Mutating a minibinder against a FliL family protein

The target is a flagellar basal body-associated FliL family protein from Desulfovibrio, possibly a single domain of it: GAAQQSPPAGARIERQSDLPRSSGMVLPLPPVTVNLSDPGGRRYLKLGMEVEVNADVSAELKAHSARIRDAVIMLLAGKSYGDISTPDGKVLLKAEIAARLNQILGAQRVVRVYLTDFVVE

The starting design is a 64-residue minibinder: SESARRESRLEKTLEKFLKYFDPEFVNQFIDLLEELEESGGSDKEIEEFFEIMEEMIKEYEKSQ

The predicted pose of the binder on its target:
């Protein structure tokens, strides 16, 4: 349909301001390197990530490291370089990563994703 | 109308999201949606965002 500018979810739902913002823990994820499909040749994306979590899941992240890497690679395989190089493409990528990590963890532990390295060669 | 149907789907999706997921996580997705709208997110990108939310809801329900 037409471009529907829904009110921001934050405007409709009000932030949960009674919850402390001290989730506080930031954990690194293994870096990911993928070949991107480009019409003019091969490009590589090196993606560095950290996650802010609301509970110490460092052992779980290690236990699932291969599943996490695979999930991120599969997300990137479904995207063109043009899709991920824009600010809005990076926002979508963050949302997708958070969703897959929380799916793998079996609980909503990841509260924020930081793209700490985004290098295309 | 299609706009009314889309609005109803959004409301249902957001209600489940708030019901199933922890407030800090919900706030993160609100932040991301706001960032997407501020960056000029297209209808396609907004639809993809809703699809991400719906998939998370489905996976939560499957794991119950």
């Amino acid at each position: 349909g037409a471009a529907q500018q829904s009110p921001p979810a934050g405007a409709r739902i009000e932030r949960q301001s009674d919850l402390p913002r001290s989730s506080g823990m930031v954990l690194p994820l293994p870096p990911v390197t993928v070949n991107l499909s480009d019409p003019g040749g091969r490009r590589y994306l090196k993606l560095g990530m950290e996650v802010e979590v609301n509970a110490d899941v460092s052992a779980e992240l290690k236990a699932h490291s291969a599943r996490i890497r695979d999930a991120v690679i599969m997300l990137l395989a479904g995207k063109s370089y043009g899709d991920i190089s824009t600010p809005d493409g990076k926002v979508l990528l963050k949302a997708e990563i958070a969703a897959r990590l929380n799916q793998i963890l079996g609980a909503q532990r990841v509260v924020r994703v930081y793209l700490t390295d985004f290098v295309v060669e | 109308s299609e706009s009314a149907r889309r609005e109803s789907r959004l409301e249902k999706t957001l209600e489940k999201f708030l019901k199933y997921f922890d407030p800090e996580f919900v706030n993160q997705f609100i932040d991301l949606l706001e960032e997407l709208e501020e960056s000029g997110g297209s209808d396609k990108e907004i639809e993809e965002f809703f699809e991400i939310m719906e998939e998370m809801i489905k996976e939560y329900e499957k794991s119950q």

The site centers on a helical stretch of the target, where nonpolar Val91, Leu92, Ala95, Ala98 and Ala99 lie among charged residues such as Asp88 and Glu96. Beside it are a strand carrying Val111 and Arg112 and loops carrying Asn54, Gln108 and Val110. The starting binder meets this surface with helices 2 and 3 and the loop before helix 2. All structures and outcomes here come from computer prediction, not from laboratory measurement.

1. Would changing the binder's leucine 10 to aspartate, isoleucine 30 to tyrosine and leucine 36 to arginine strengthen its grip on the target? No, the predicted grip weakens, and the starting design stays. Leu36 in helix 2 rests against the target's Asp88, while Leu10 in helix 1 and Ile30 in helix 2 make no consistent target contact. Arginine might be expected to pair with Asp88, but the variant cannot be placed reliably on the target. Any of the three mutations could be responsible.

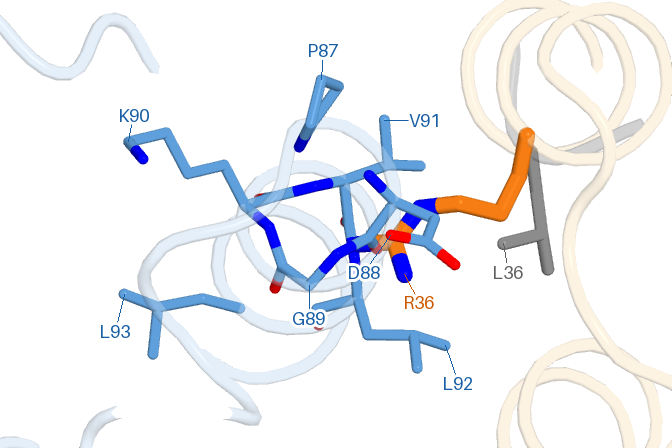
Leucine 36 to arginine is overlaid on the earlier pose, with the old side chain gray, the new one orange and target residues, including Asp88, Val91 and Leu92, blue. These views use one predicted model apiece and draw its polar contacts as dashes; only those that persist from model to model count as bonds in the text.

2. Evaluate glutamate 34 to lysine: better binder, worse binder, or equivalent? Worse binder, by prediction, so the mutation is dropped. Glu34 in helix 2 forms a salt bridge with the target's Arg15, and with lysine there is no dependable bound structure. Reversing the charge plausibly turns that attraction into repulsion.

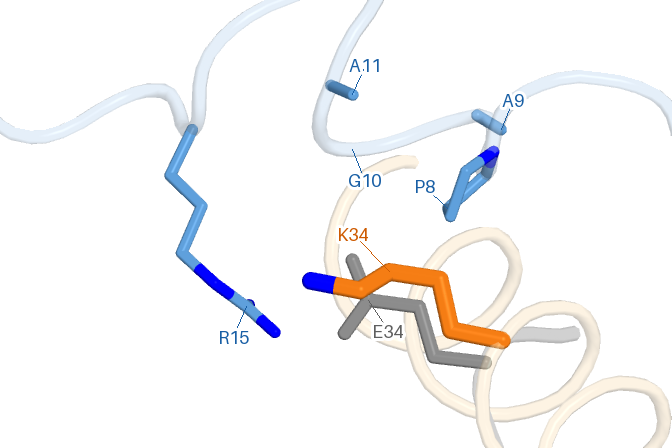
Glutamate 34 to lysine is overlaid on the earlier pose, near the target's Pro8, Ala11 and Arg15.

3. With aspartate 22 changed to serine, does the binder still hold onto the target as well as before? No, it is predicted to hold on less well, and aspartate stays. Asp22, in the loop before helix 2, hydrogen bonds to the target's Asn54. Serine is shorter and uncharged, so it may miss that partner or support the start of the helix differently, but the variant's placement is too uncertain to tell.

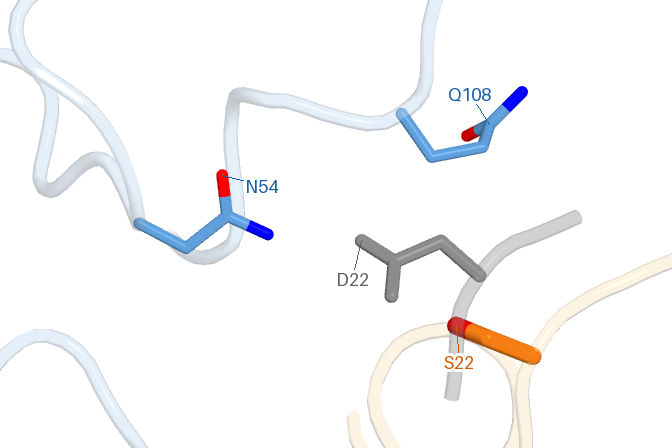
Aspartate 22 to serine is shown with the target's Asn54 and Gln108.

4. Would isoleucine 30 to leucine, together with isoleucine 52 to valine, strengthen the grip? Yes, predicted binding strengthens greatly, and this becomes the best design so far. Position 30 has no lasting target contact with either side chain. In helix 3, Ile52 lies against the target's Ala95 and Glu96, whereas the smaller Val52 touches only Glu96.

The binder also shifts. Its Asp31 and Glu35 gain salt bridges to the target's Arg21 and Arg112, respectively, and its Glu24 hydrogen bonds to the backbone of the target's Ser22. In exchange, the binder's Asp22, Gln28 and Phe29 lose their respective contacts with Asn54, Arg112 and Ala98. Less bulk at position 52 may let the helices settle differently, but neither mutation is tested alone.

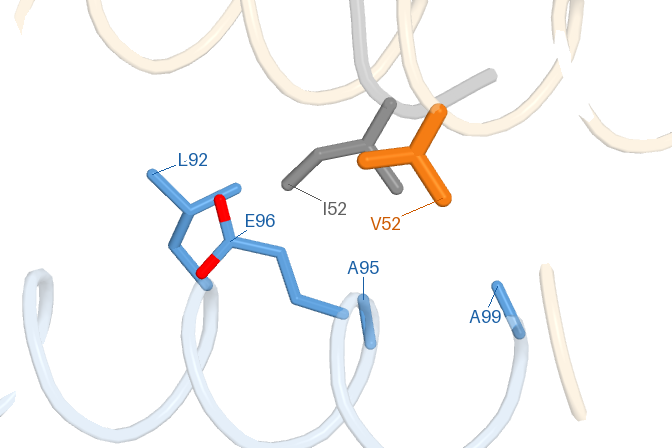
Isoleucine 52 to valine is shown with the target's Leu92, Ala95, Glu96 and Ala99.

5. Evaluate glutamate 48 to arginine: better, worse, or equivalent? A better binder in the prediction, and the mutation is carried forward. Glu48 in helix 3 leans on the target's Leu92 but puts a negative charge near its Glu96. Arginine keeps the Leu92 contact and forms a salt bridge with Glu96. This probably outweighs its new proximity to the target's positive Arg100 and the loss of the links to Arg21 and Ser22 gained in round 4.

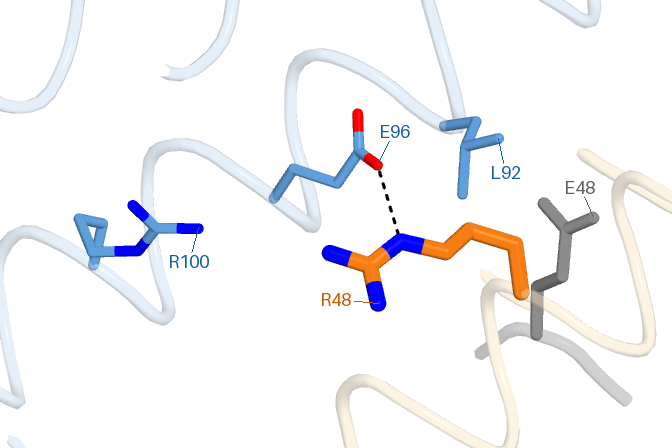
Glutamate 48 to arginine is shown with the target's Leu92, Glu96 and Arg100.

6. Does a variant with leucine 14 to tyrosine, aspartate 31 to tyrosine and leucine 32 to valine hold on as well as the best design so far? No, its predicted hold is far weaker, and all three are discarded. In helix 2, Leu32 covers the target's Val91 and Ala95, and Asp31 only grazes its Arg15. Leu14 in helix 1 has no regular target partner. The variant finds no reliable position. Valine may be too short for the nonpolar patch, or the tyrosines may disturb the fold, and this round cannot separate those causes.

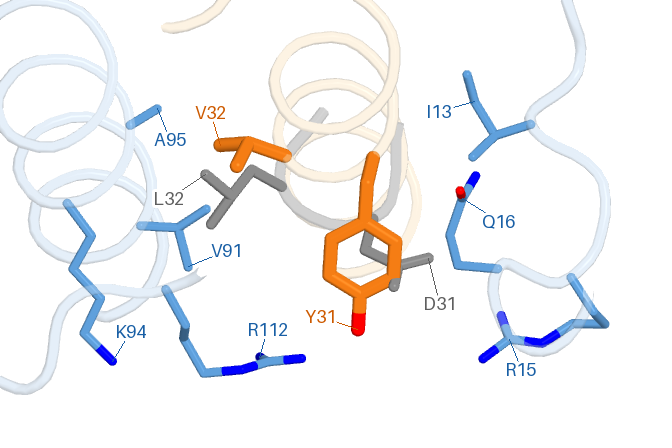
Leucine 32 to valine and aspartate 31 to tyrosine are shown with the target's Arg15, Val91, Lys94, Ala95 and Arg112.

7. Would glutamate 24 to phenylalanine and aspartate 31 to proline tighten the grip? No, the modelled grip weakens sharply, so neither is kept. Both sit in helix 2, with Glu24 against the target's Arg21 and Asp31 brushing its Arg15. No trustworthy complex emerges afterward. Proline is a natural suspect because it lacks the backbone hydrogen bond donor that the middle of a helix needs, although phenylalanine may contribute.

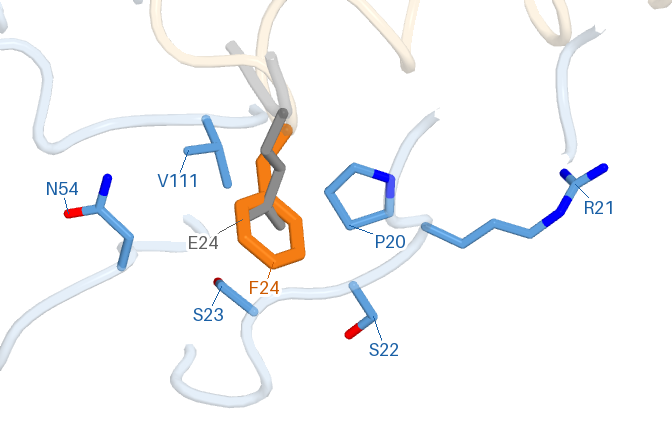
Glutamate 24 to phenylalanine is shown with the target's Arg21, Ser22, Asn54 and Val111.

8. Evaluate leucine 30 to tyrosine: better binder, worse binder, or equivalent? A far worse binder, as computed, and leucine stays. Leu30 in helix 2 does not consistently touch the target, and the variant's placement is uncertain, so contacts do not explain the loss. Since isoleucine and leucine are both accommodated and tyrosine also features in round 1, a large aromatic ring may disrupt the binder's own packing here.

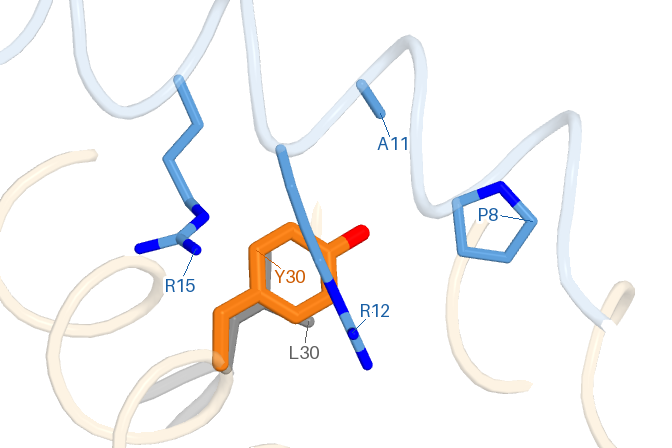
Leucine 30 to tyrosine is shown with the target's Pro8, Ala11, Arg12 and Arg15.

9. Does the phenylalanine 25 to valine variant still hold on as well as before? Yes, and it is predicted to hold even better, making it the best design so far. Both side chains, near the start of helix 2, rest on the target's Gln108. With valine the binder shifts and gains hydrogen bonds: from its Asp22 backbone to Gln108, from its Glu24 to Asn54, and from its Gln28 to the backbone of Val110. The smaller side chain seems to let its polar neighbors reach the target's loops.

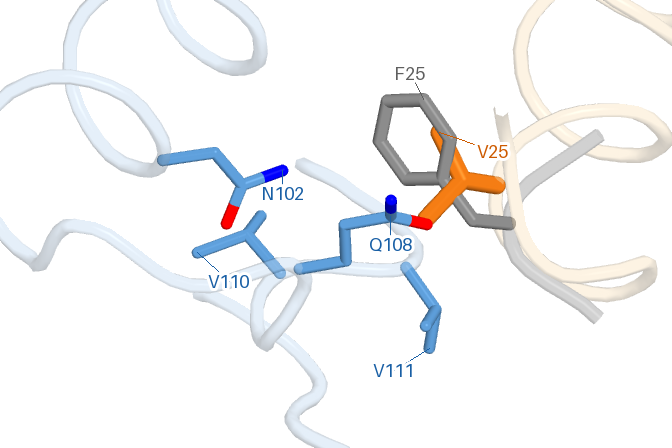
Phenylalanine 25 to valine is shown with the target's Asn102, Gln108, Val110 and Val111.

10. Would glutamate 7 to glutamine strengthen the grip? No, predicted binding stays roughly where it was, and glutamate remains. Neither residue engages the target from this spot in helix 1, which probably explains why the charge matters little. Elsewhere, the binder's Ser39 loses touch with the target's Pro87 at no evident cost.

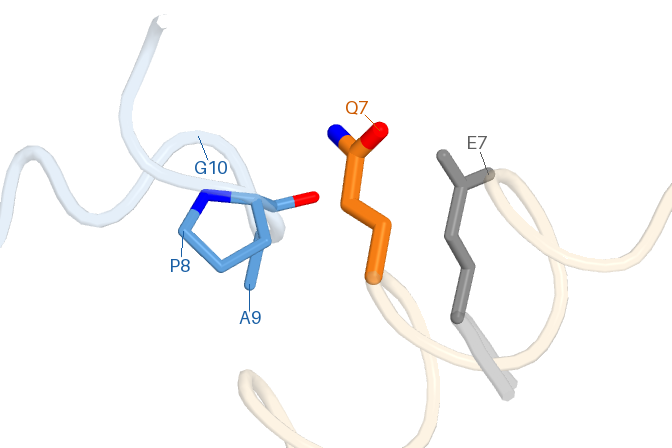
Glutamate 7 to glutamine is shown with the target's Pro8, Ala9 and Gly10.

11. Evaluate aspartate 22 to asparagine, glutamate 37 to valine and glutamate 59 to phenylalanine: better, worse, or equivalent? Better, by prediction, and all three join the best design so far. In the binder's loop, Asn22 keeps the backbone hydrogen bond to the target's Gln108 and adds bonds to that residue's backbone and side chain. An amide can donate hydrogen bonds, which a charged aspartate side chain cannot. Position 37 in helix 2 remains without a stable contact, and position 59 in helix 3 lies on the target's Gln103 before and after. Asn22 offers the clearest explanation, but its share of the gain is unknown.

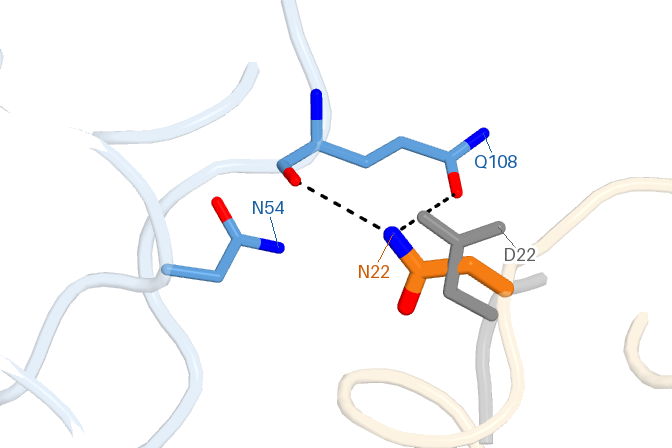
Aspartate 22 to asparagine is shown with the target's Asn54 and Gln108.

12. Does the glutamate 38 to asparagine variant hold on as well as before? Yes, about as well in the prediction, and it is not adopted. Neither side chain at this helix 2 position has a steady partner on the target, so there appears to be little to gain or lose.

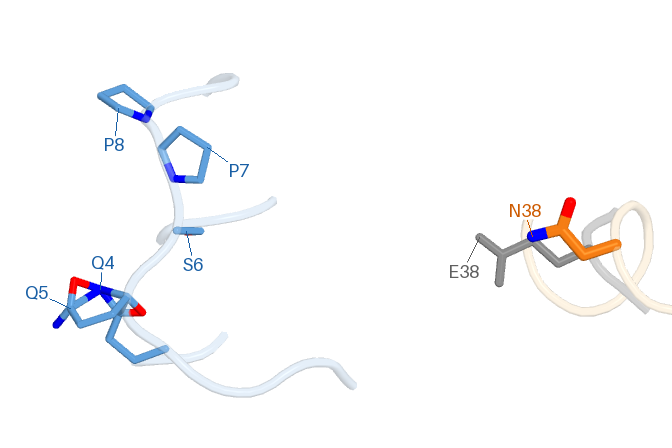
Glutamate 38 to asparagine is shown with the target's Gln4 through Pro8.

13. Would valine 52 to tryptophan strengthen the grip? No, the predicted grip is much weaker, and valine stays. Val52 in helix 3 sits against the target's Glu96, while the tryptophan variant has no convincing bound arrangement. A space that accepts isoleucine or valine probably cannot fit the large indole ring without pushing the two proteins apart.

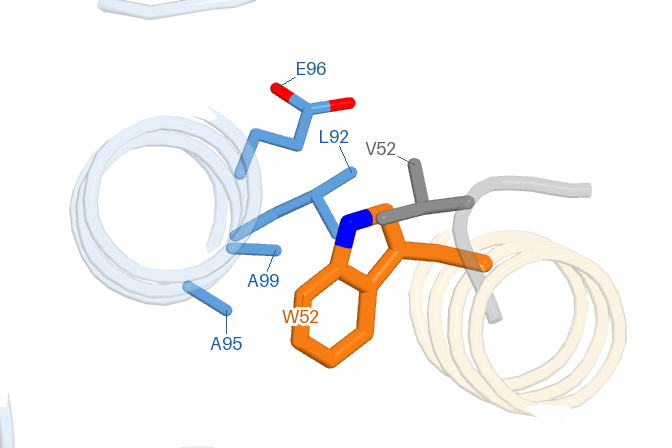
Valine 52 to tryptophan is shown with the target's Leu92, Ala95, Glu96 and Ala99.

14. Evaluate glutamate 24 to aspartate: better binder, worse binder, or equivalent? Equivalent, as modelled, so glutamate is retained. Early in helix 2, both residues hydrogen bond to the target's Asn54 and rest on its Val111. A side chain one carbon shorter apparently does the same job.

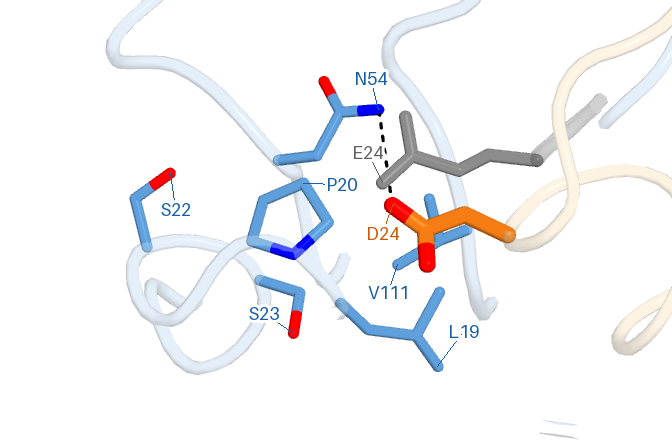
Glutamate 24 to aspartate is shown with the target's Ser22, Ser23, Asn54 and Val111.

15. With leucine 36 to isoleucine and glutamate 55 to phenylalanine, does the binder hold on as well as before? No, its computed hold is far weaker, and the pair is dropped. Position 36 in helix 2 moves from the target's Asp88 to its Val91. In helix 3, Glu55 only skims the target's Arg100 and Gln103, whereas Phe55 lies against both and against Ala99.

As the binder shifts, its Ser39 trades contact with Pro87 for a hydrogen bond to Asp88, and its Val52 reaches Ala95. Its Gln28 loses a hydrogen bond to the Arg112 backbone, and its Phe29 leaves Ala99. The lost contacts may matter more than the new ones, although neither mutation can be singled out.

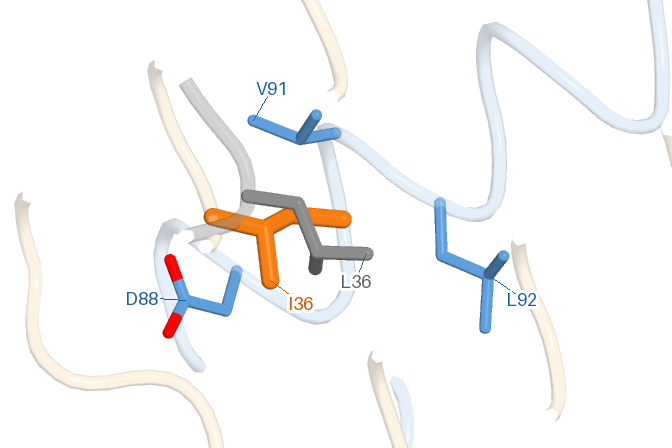
Leucine 36 to isoleucine is shown with the target's Asp88, Val91 and Leu92.

16. Would glutamate 34 to histidine and glutamate 45 to glutamine improve the grip? No, predicted binding hardly moves, and neither is kept. In helix 3, Gln45 still touches the target's Asp88 and Leu92, and it replaces the like-charge pairing with Asp88 by a hydrogen bond. The contacts do not explain why this brings no gain. Position 34 in helix 2 has no steady target contact with either residue, so unlike in round 2 there is no salt bridge to lose.

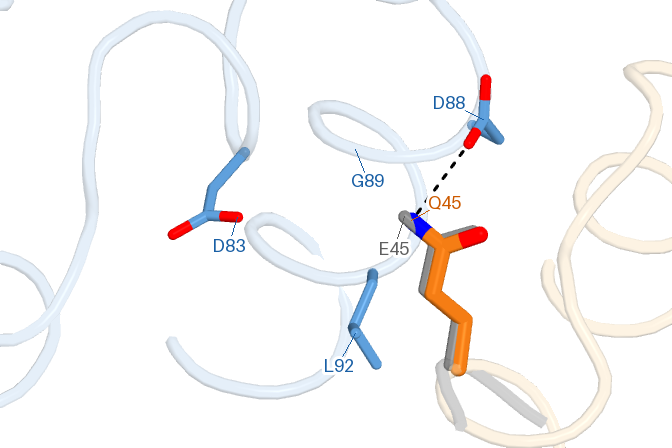
Glutamate 45 to glutamine is shown with the target's Asp83, Asp88, Gly89 and Leu92.

17. Does the glutamate 24 to lysine variant still hold on as well as before? Yes, it is predicted to do about as well, and the best design so far is unchanged. Lys24 in helix 2 stays against the target's Val111 but loses the hydrogen bond to Asn54, while the binder's Gln28 gains one to the Val111 backbone. The Asn54 bond thus seems dispensable, or at least replaceable.

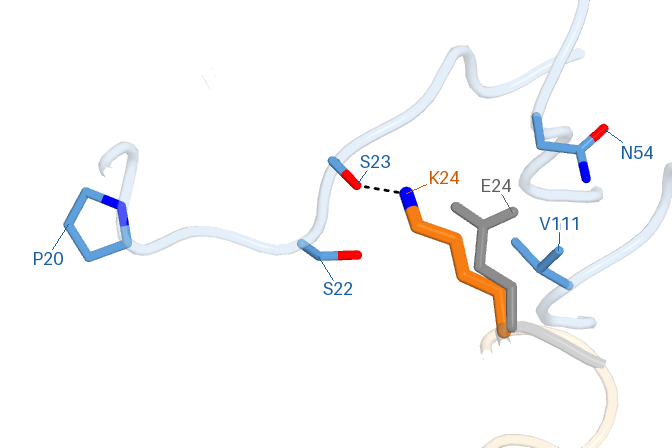
Glutamate 24 to lysine is shown with the target's Ser22, Ser23, Asn54 and Val111.

The best design overall is the one from round 11: SESARRESRLEKTLEKFLKYFNPEVVNQFLDLLEELVESGGSDKEIERFFEVMEEMIKFYEKSQ

It differs from the start at Asn22, Val25, Leu30, Val37, Arg48, Val52 and Phe59. It is predicted to bind far better, and its interface is modelled with confidence.

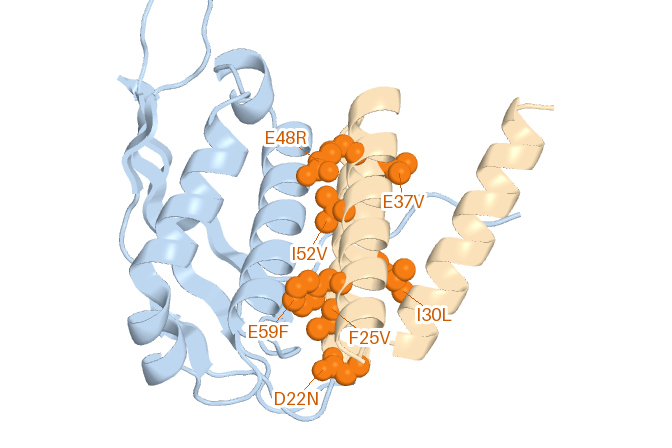
The final complex is shown with the target pale blue, the binder pale orange and the side chains that differ from the start as orange spheres.

The predictions favor a binder that covers the target's helical surface from Val91 to Ala99 with nonpolar side chains, here Phe29, Leu32, Phe49 and Met56, with a compact residue at 52 and an arginine at 48 to pair with the target's Glu96. Toward the target's loops and strand, they favor valine over phenylalanine at binder position 25, flanked by amides: Asn22 bonds to the target's Gln108, and Gln28 to the backbone of its Val110 and Arg112. Binder position 24 accepts either charge, and positions 7 and 38 tolerate neutral amides.

The predictions disfavor tryptophan at 52 and tyrosine at 30, as well as serine at 22 and lysine at 34 in the starting design. Proline at 31 and replacements for Leu32 or Leu36 also look best avoided, though that evidence comes only from combined mutations.